# Reading a nanobody's interface with an ASCH domain protein

The surface covered by this nanobody was a patch of β-strands and neighbouring loops, where aliphatic side chains lay among lysines, arginines and glutamates. It belonged to an ASCH domain-containing protein from Thermoprotei. All structures and outcomes here came from computational prediction, with nothing measured at the bench.

Target sequence: MLKRLVFKLDYAGKILSGEKVTTIRMHASVREGDIVEVYVGHARVGKALITRVVKKRLSEVSDEEARLDGFRSREELIRALGKIYGKKRVEGDPEVYIIEFKLL

Starting nanobody: QVQLVESGGGLVQAGGSLRLSCAASGSISSIVIMGWYRQAPGKERELVAAIIWGDDSTYYADSVKGRFTISRDNAKNTVYLQMNSLKPEDTAVYYCAADTVDSSEEYWGQGTQVTVSS

The predicted pose of the binder on its target:
């Protein structure tokens, strides 16, 4: 059974255009070399190859990494993560996974 | 369904070269990616190289970049892995794999042994 990457619907354009080529999450069940199904909302948009998985502290995530994740800056990424995981948890400088993927 | 047949493995001294071949047959029009994975004894299977059918872009694991080249021959429905400057740590069973557009469809070859002696 293939693993899934599920994205909020508002990322559809960025994922399909190639602007968003990573996802940054506090949990990861995928590793480099996995083929996964990609969902945007409830719609399957295809499969992707996981090309890299890097674990680091949120404080170590750069503006460039945030841009590859589809944000204009690190600040914008942090605000988005705060909405998903809660502001207190994000302020605790948690470990995150940067998951790079290539749509097939 | 898709069948994958690997060939080209063997014993080679460090610094040497091998070329692996993977011929695909059957319902091949739905393939979106083909690649090579390897598994050494006691280790997890790892992706070595892949080629994406839609745009022919390639992927390489860091451990093989600059030494291995993946390519395809559409006329023969065959994918190749040219392995140069081989090291003992490249010793593994190499598996050809293909994935299709369908959510549950992945296919694997039988595996071919590559042994690199020091």
């Amino acid at each position: 059974m293939l693993k899934r990457l599920v994205f909020k619907l508002d990322y559809a354009g960025k994922i399909l255009s190639g602007e968003k080529v990573t996802t940054i999450r506090m949990h990861a069940s995928v590793r480099e070399g996995d083929i996964v199904e990609v969902y945007v909302g409830h719609a399957r948009v295809g499969k992707a190859l996981i090309t890299r998985v890097v674990k680091k502290r949120l404080s170590e995530v750069s503006d460039e990494e945030a841009r590859l994740d589809g944000f204009r800056s690190r600040e914008e990424l942090i605000r988005a993560l705060g909405k998903i995981y809660g502001k207190k948890r994000v302020e605790g400088d948690p470990e995150v996974y940067i998951i790079e993927f290539k749509l097939l | 369904q898709v069948q994958l047949v690997e060939s080209g493995g063997g014993l080679v001294q460090a610094g040497g070269s091998l070329r692996l071949s993977c011929a695909a047959s059957g319902s091949i029009s739905s393939i979106v990616i083909m690649g090579w994975y390897r598994q050494a004894p006691g280790k997890e299977r790892e992706l070595v190289a892949a080629i994406i059918w839609g745009d022919d872009s390639t992927y390489y694991a860091d451990s093989v970049k600059g030494r291995f080249t993946i390519s395809r021959d559409n006329a023969k429905n065959t994918v190749y892995l040219q392995m140069n400057s081989l090291k003992p740590e490249d010793t593994a069973v190499y598996y050809c794999a293909a994935d299709t557009v369908d959510s549950s469809e992945e296919y694997w070859g039988q595996g071919t042994q590559v042994t690199v002696s020091s």

Residues are numbered sequentially along each chain, without an antibody numbering scheme. Each round made one substitution in the parent, meaning the best design so far.

In the starting model, the binder's CDR1 lay against target I35, L49 and L104, while CDR2 reached target E32, L49, T51, K102 and L104. CDR3 ran past target I35, E37, R44 and K47. The binder's framework also took part: Y37 and L47 rested on target G33, and E44 formed a salt bridge with target R31.

## Round 1: S103A

S103A, in CDR3, scored below the parent. The serine had rested against target E37 and R44, but the alanine variant could not be placed reliably on the target. Its contacts therefore could not show what losing the hydroxyl had done.

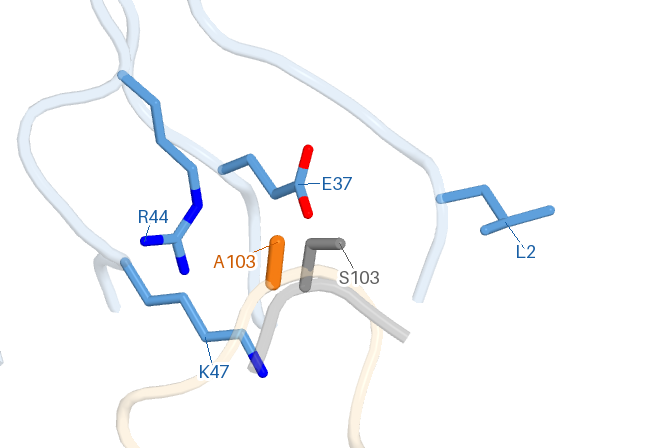
S103A beside target L2, E37, R44 and K47, with the old side chain gray, the new one orange and target residues blue. Each close-up shows one of several predicted models, with close polar atoms joined by dashes; the text goes by what most predictions agree on, which may be fewer bonds.

## Round 2: E105K

The CDR3 charge reversal E105K left predicted affinity about level, and the parent stayed. The glutamate had only grazed target K47, and the lysine made no lasting contact. A hydrogen bond to K47 also passed from the backbone of binder D102 to that of S103. The charge at this position seemed to matter little.

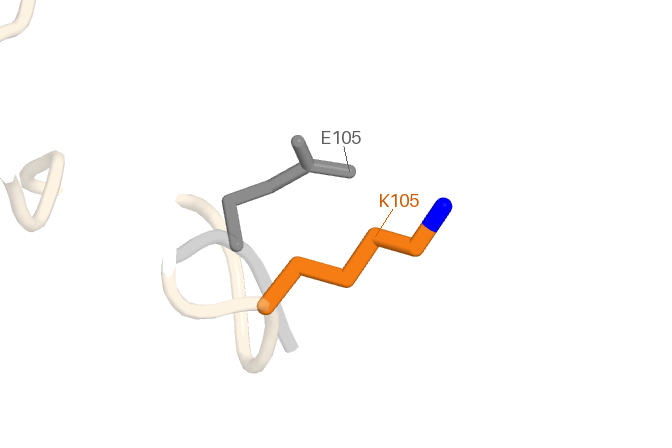
E105K, with no target residue near enough to be drawn.

## Round 3: D55L

D55L, in CDR2, had a strongly negative predicted effect. The aspartate had formed a salt bridge with target K102, and with leucine the model found no dependable binding arrangement. Replacing the lysine's charged partner with a hydrocarbon plausibly contributed.

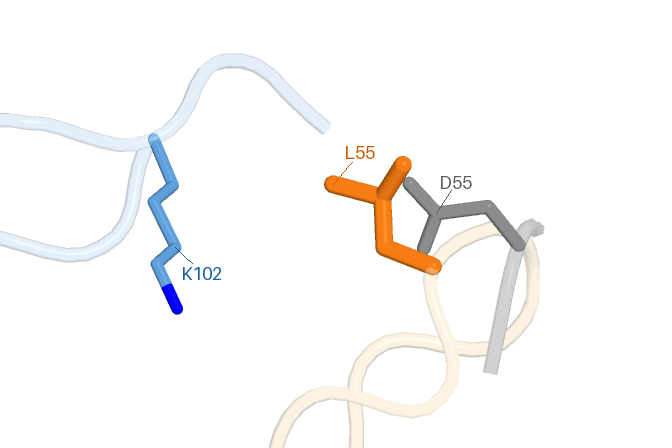
D55L and target K102.

## Round 4: D102P

With D102P in CDR3, predicted affinity was lower. The aspartate's backbone had hydrogen-bonded to target K47, whereas the proline's bonded to target R44. Binder V101 lost its own bond to R44, and binder S103 gained one to K47. Proline restricts the backbone and lacks an amide hydrogen, so it may have forced a less favorable fit on the loop.

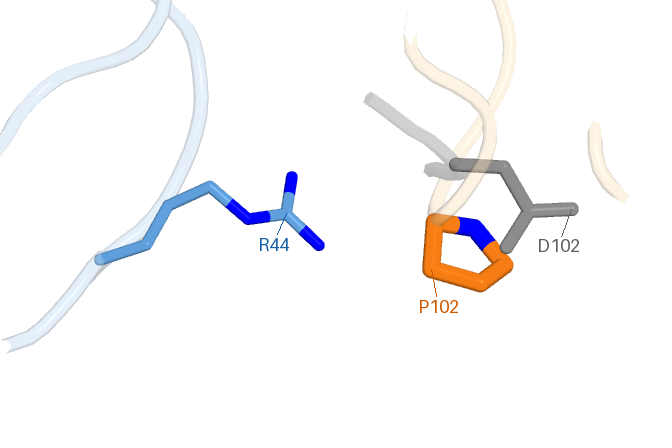
D102P and target R44.

## Round 5: V32T

The CDR1 substitution V32T produced a far poorer predicted binder. The valine had nestled against target L104, and the threonine variant had no trustworthy docked position. The two side chains have nearly the same shape, which pointed to the cost of exchanging a methyl for a hydroxyl at a hydrophobic contact.

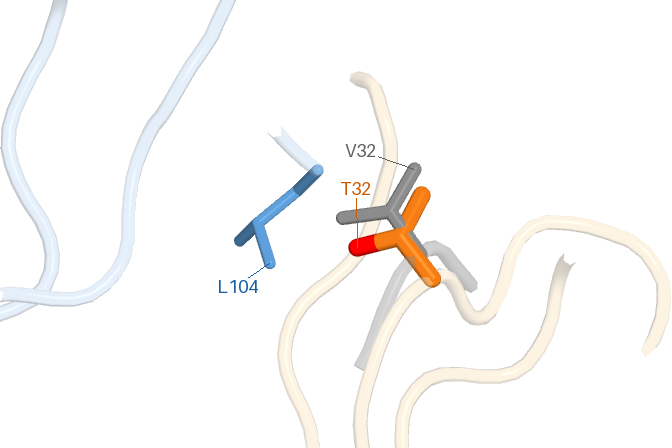
V32T and target L104.

## Round 6: G54R

G54R, in CDR2, was expected to enhance affinity, and the variant became the parent. Glycine had made no consistent contact, while arginine hydrogen-bonded to the backbone of target L103. This came despite the like charge of nearby target K102 and the loss of a bond from binder Y59 to the backbone of target T51. Arginine's reach and hydrogen-bond donors probably suited an exposed piece of target backbone.

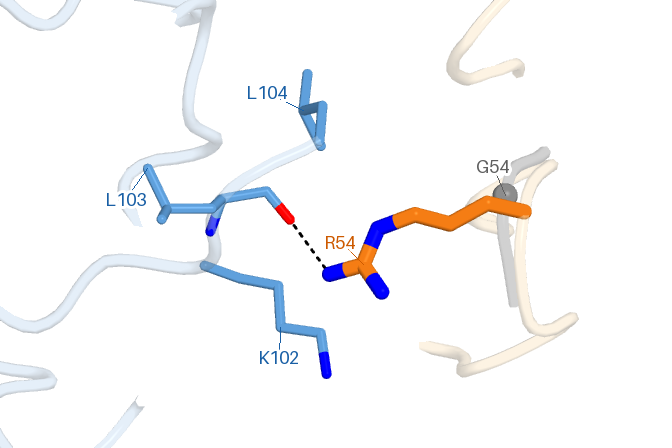
G54R with target K102, L103 and L104.

## Round 7: S103A

Made in the new parent, S103A scored about the same and was not retained. Here the CDR3 serine had hydrogen-bonded to target E37, and alanine still touched that residue. The hydroxyl thus appeared dispensable in this background. The contacts did not explain the contrast with round 1, a reminder that a substitution's effect can depend on its parent.

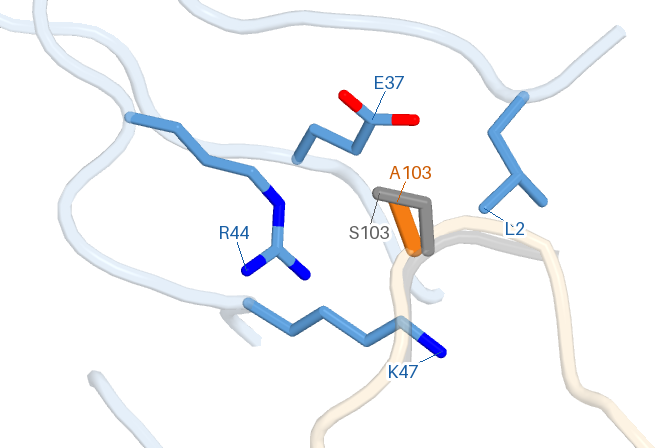
S103A in the R54 parent, with target L2, E37, R44 and K47.

## Round 8: S57I

S57I, in CDR2, scored below the parent. Serine and isoleucine each only brushed target K102, so the contacts offered no clear cause. A branched hydrophobe may have been a poor match for this spot near a charged group.

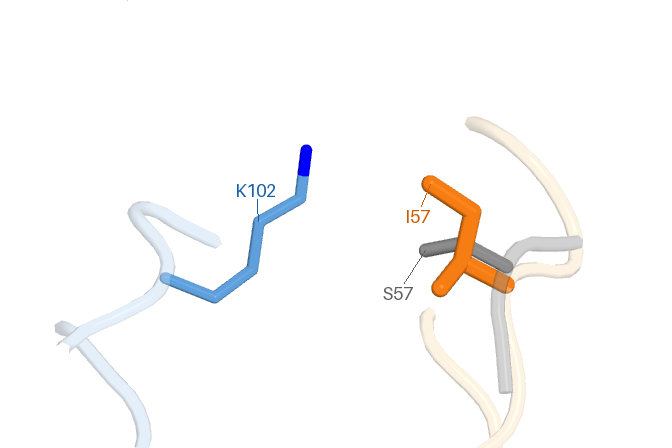
S57I and target K102.

## Round 9: V101W

The predicted effect of V101W, in CDR3, was neutral, and valine was kept. Both residues hydrogen-bonded to target R44 through their backbone. A main-chain contact can survive a large change in side chain, which probably explained why the indole was tolerated without adding anything.

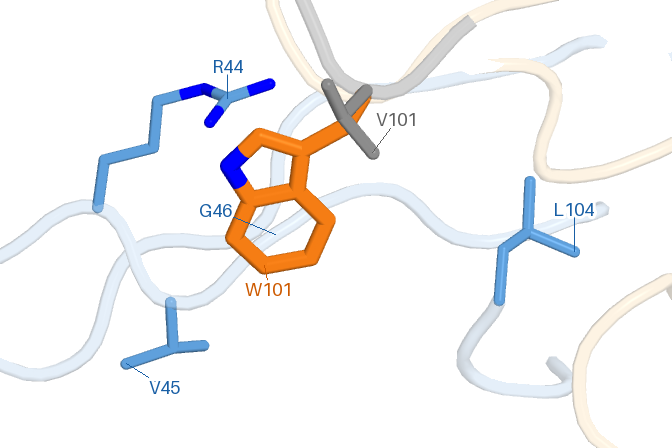
V101W with target R44, V45, G46 and L104.

## Round 10: I52M

I52M, in CDR2, was expected to reduce affinity. Methionine lay against target K102 and L104 just as isoleucine had, but binder R54 lost its hydrogen bond to the backbone of target L103. The stiffer, β-branched isoleucine may have helped hold the loop where the arginine could reach its partner.

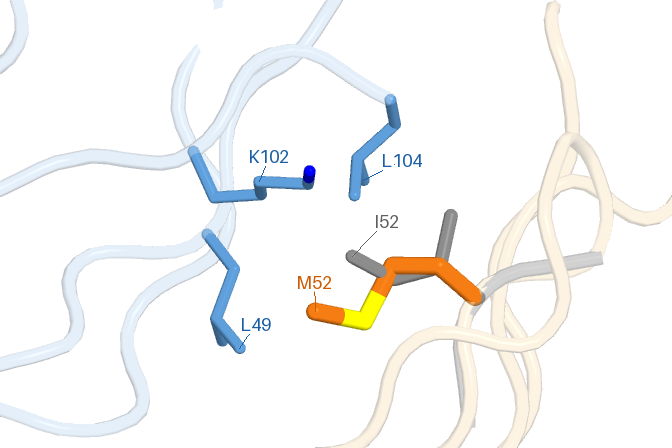
I52M with target L49, K102 and L104.

## Round 11: W53S

W53S, also in CDR2, made no appreciable difference to predicted affinity and was not carried forward. Neither tryptophan nor serine engaged the target steadily. Although it lay between two contacting residues, this large aromatic apparently contributed little to the interface.

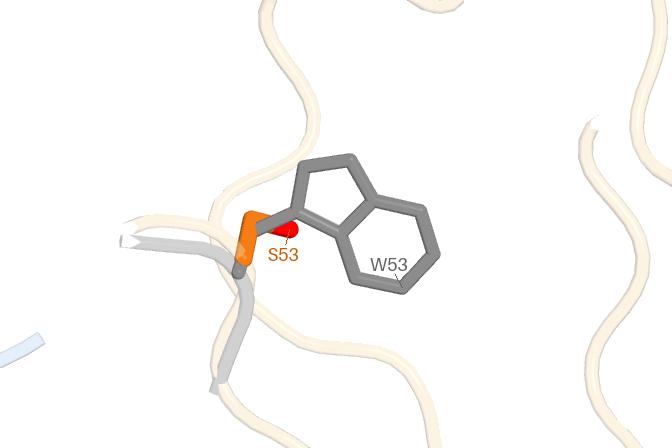
W53S, with no target residue within drawing range.

## Round 12: S103W

Predicted affinity was far lower with S103W in CDR3. The serine's hydrogen bond to target E37 gave way to tryptophan pressing against the same residue. Alanine had given up that bond at no evident cost in this parent, so the bulk of the indole was the likelier problem.

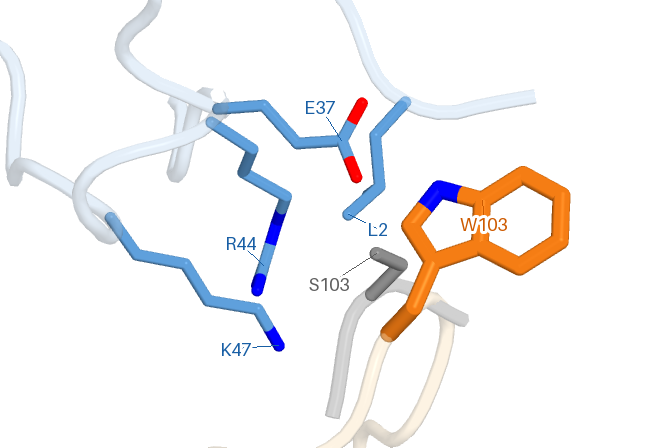
S103W with target L2, E37, R44 and K47.

## Round 13: Y59R

Y59R, in CDR2, gave a poorer predicted binder. The tyrosine had hydrogen-bonded to target E32 and covered E32, L49 and T51. Arginine kept the contacts with L49 and T51 but lost E32, and it brought positive charge close to target K102. Binder Y37 gained contact with target G33, yet this apparently did not make up for the lost interactions and possible repulsion.

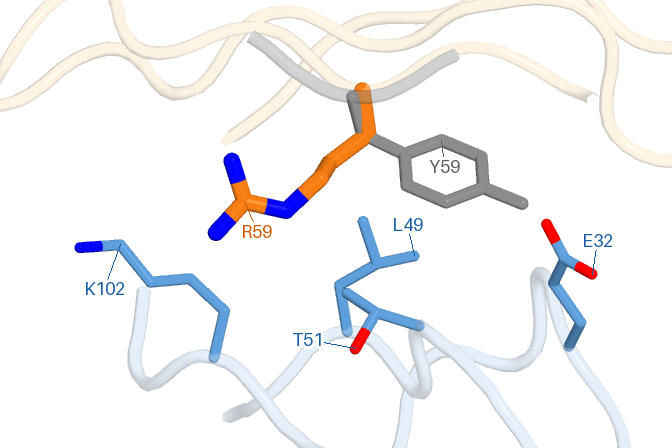
Y59R with target E32, L49, T51 and K102.

## Round 14: S103L

S103L, in CDR3, scored far below the parent. Leucine lay against target E37 and R44, replacing the serine's hydrogen bond to E37. Together with the alanine and tryptophan results, this suggested that the space between these charged residues was ill suited to a large hydrophobe.

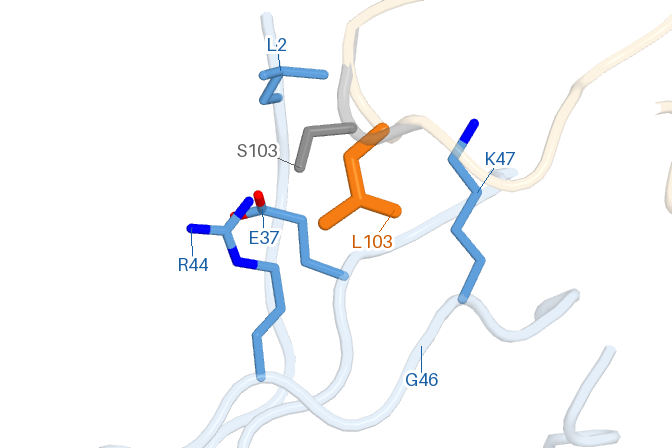
S103L with target L2, E37, R44, G46 and K47.

## Round 15: Y59G

The predicted effect of Y59G, in CDR2, was strongly negative. Glycine removed the side chain that had bonded to target E32 and spanned L49 and T51, and no convincing complex emerged. Arginine had preserved some of that packing and cost less, consistent with a need to keep this surface covered.

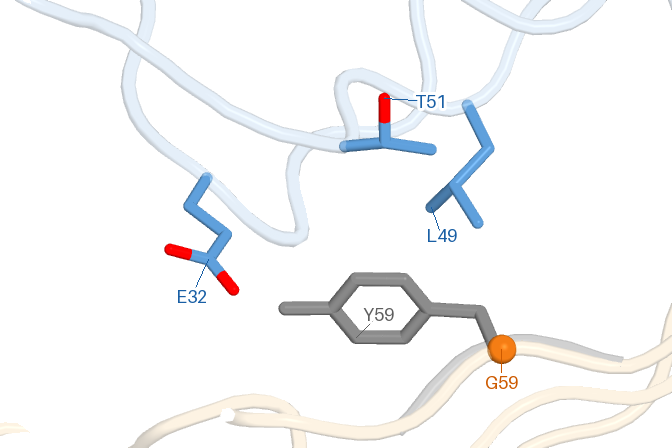
Y59G laid onto the parent's pose, with target E32, L49 and T51.

## Round 16: R54I

With R54I in CDR2, predicted affinity was lower. Isoleucine removed the like-charge approach to target K102, but it also lost the hydrogen bond to the backbone of target L103 and found no stable contact. Since both glycine and isoleucine scored below arginine, the advantage probably came from a long hydrogen-bond donor rather than from simply having a side chain.

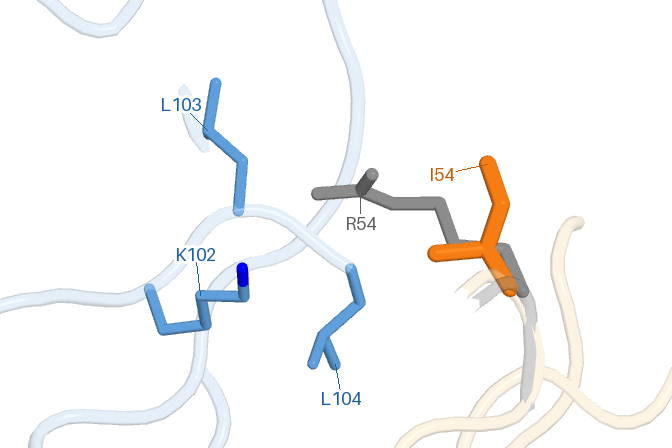
R54I with target K102, L103 and L104.

## Round 17: D55T

D55T, in CDR2, was expected to reduce affinity. The salt bridge to target K102 disappeared, and threonine had no regular partner on the target. K102 instead formed hydrogen bonds with binder S57 and the backbone of binder T58. These may have softened the loss compared with leucine, but neither uncharged replacement matched aspartate.

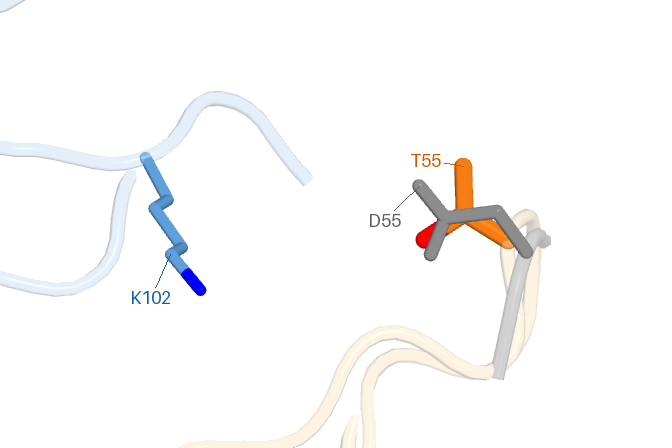
D55T and target K102.

## Round 18: V32L

V32L, in CDR1, scored level with the parent, so valine remained. Leucine kept the contact with target L104 and also reached target K47, while binder R54 settled against L104. The extra contacts brought no predicted gain. Set beside threonine, the result suggested that nonpolar character mattered more here than exact size.

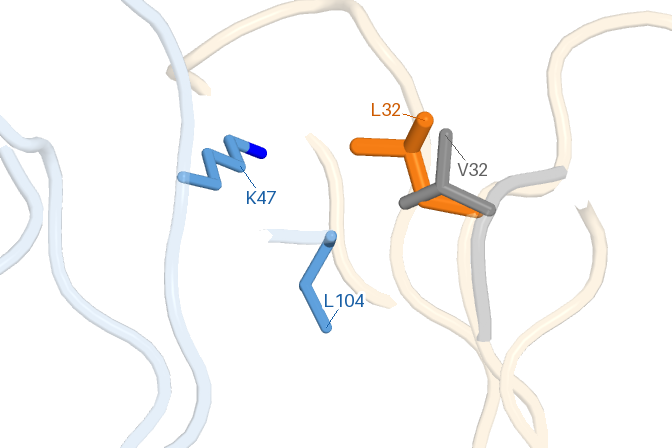
V32L with target K47 and L104.

## Round 19: E106L

E106L, in CDR3, gave a better predicted binder and was carried forward. The glutamate had made no persistent contact, whereas leucine lay against target I35, which binder I33 and D99 had already touched in the starting model. Adding a nonpolar side chain to that cluster was a plausible source of the gain.

Other CDR3 contacts changed too. Binder D99 gained packing against target K47, and binder D102 formed a salt bridge with target R44. The backbone hydrogen bond to K47 moved from binder D102 to S103, which let go of target E37. The benefit could not be divided between these changes and the leucine's own contact.

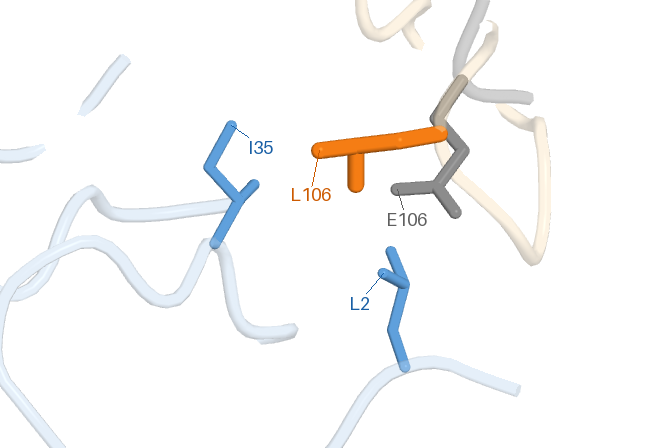
E106L with target L2 and I35.

## The resulting design

The best design overall carried G54R and E106L. It scored far above the starting nanobody, although the modelled interface was only moderately confident.

Final sequence: QVQLVESGGGLVQAGGSLRLSCAASGSISSIVIMGWYRQAPGKERELVAAIIWRDDSTYYADSVKGRFTISRDNAKNTVYLQMNSLKPEDTAVYYCAADTVDSSELYWGQGTQVTVSS

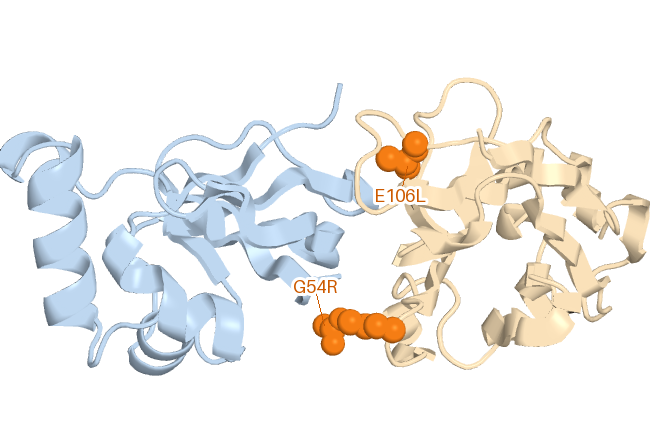
The final complex, with the target pale blue, the binder pale orange and the side chains that differ from the start as orange spheres.

## What this target wants from a binder

The predictions favored nonpolar side chains over target I35, L49 and L104. Valine or leucine served at binder position 32, isoleucine was preferred to methionine at 52, and leucine at 106 added cover for I35. Binder I33 touched all three target residues but was never varied, nor were the framework residues facing target G33 and R31.

Around that core, the models preferred specific polar partners. Tyrosine at binder position 59 both covered target L49 and T51 and bonded to E32, while arginine at 54 reached the backbone of target L103. Aspartate did best at binder position 55, although its salt bridge to target K102 was not among the final model's contacts. CDR3 held target R44 and K47 through backbone hydrogen bonds and salt bridges from binder D102 and D99.

The predictions argued against large hydrophobes at binder position 103, where serine was the safest choice, and against a hydroxyl at 32, isoleucine at 57, proline at 102 or removal of the ring at 59. Binder positions 53, 101 and 105 each tolerated the one substitution tried, with no predicted gain.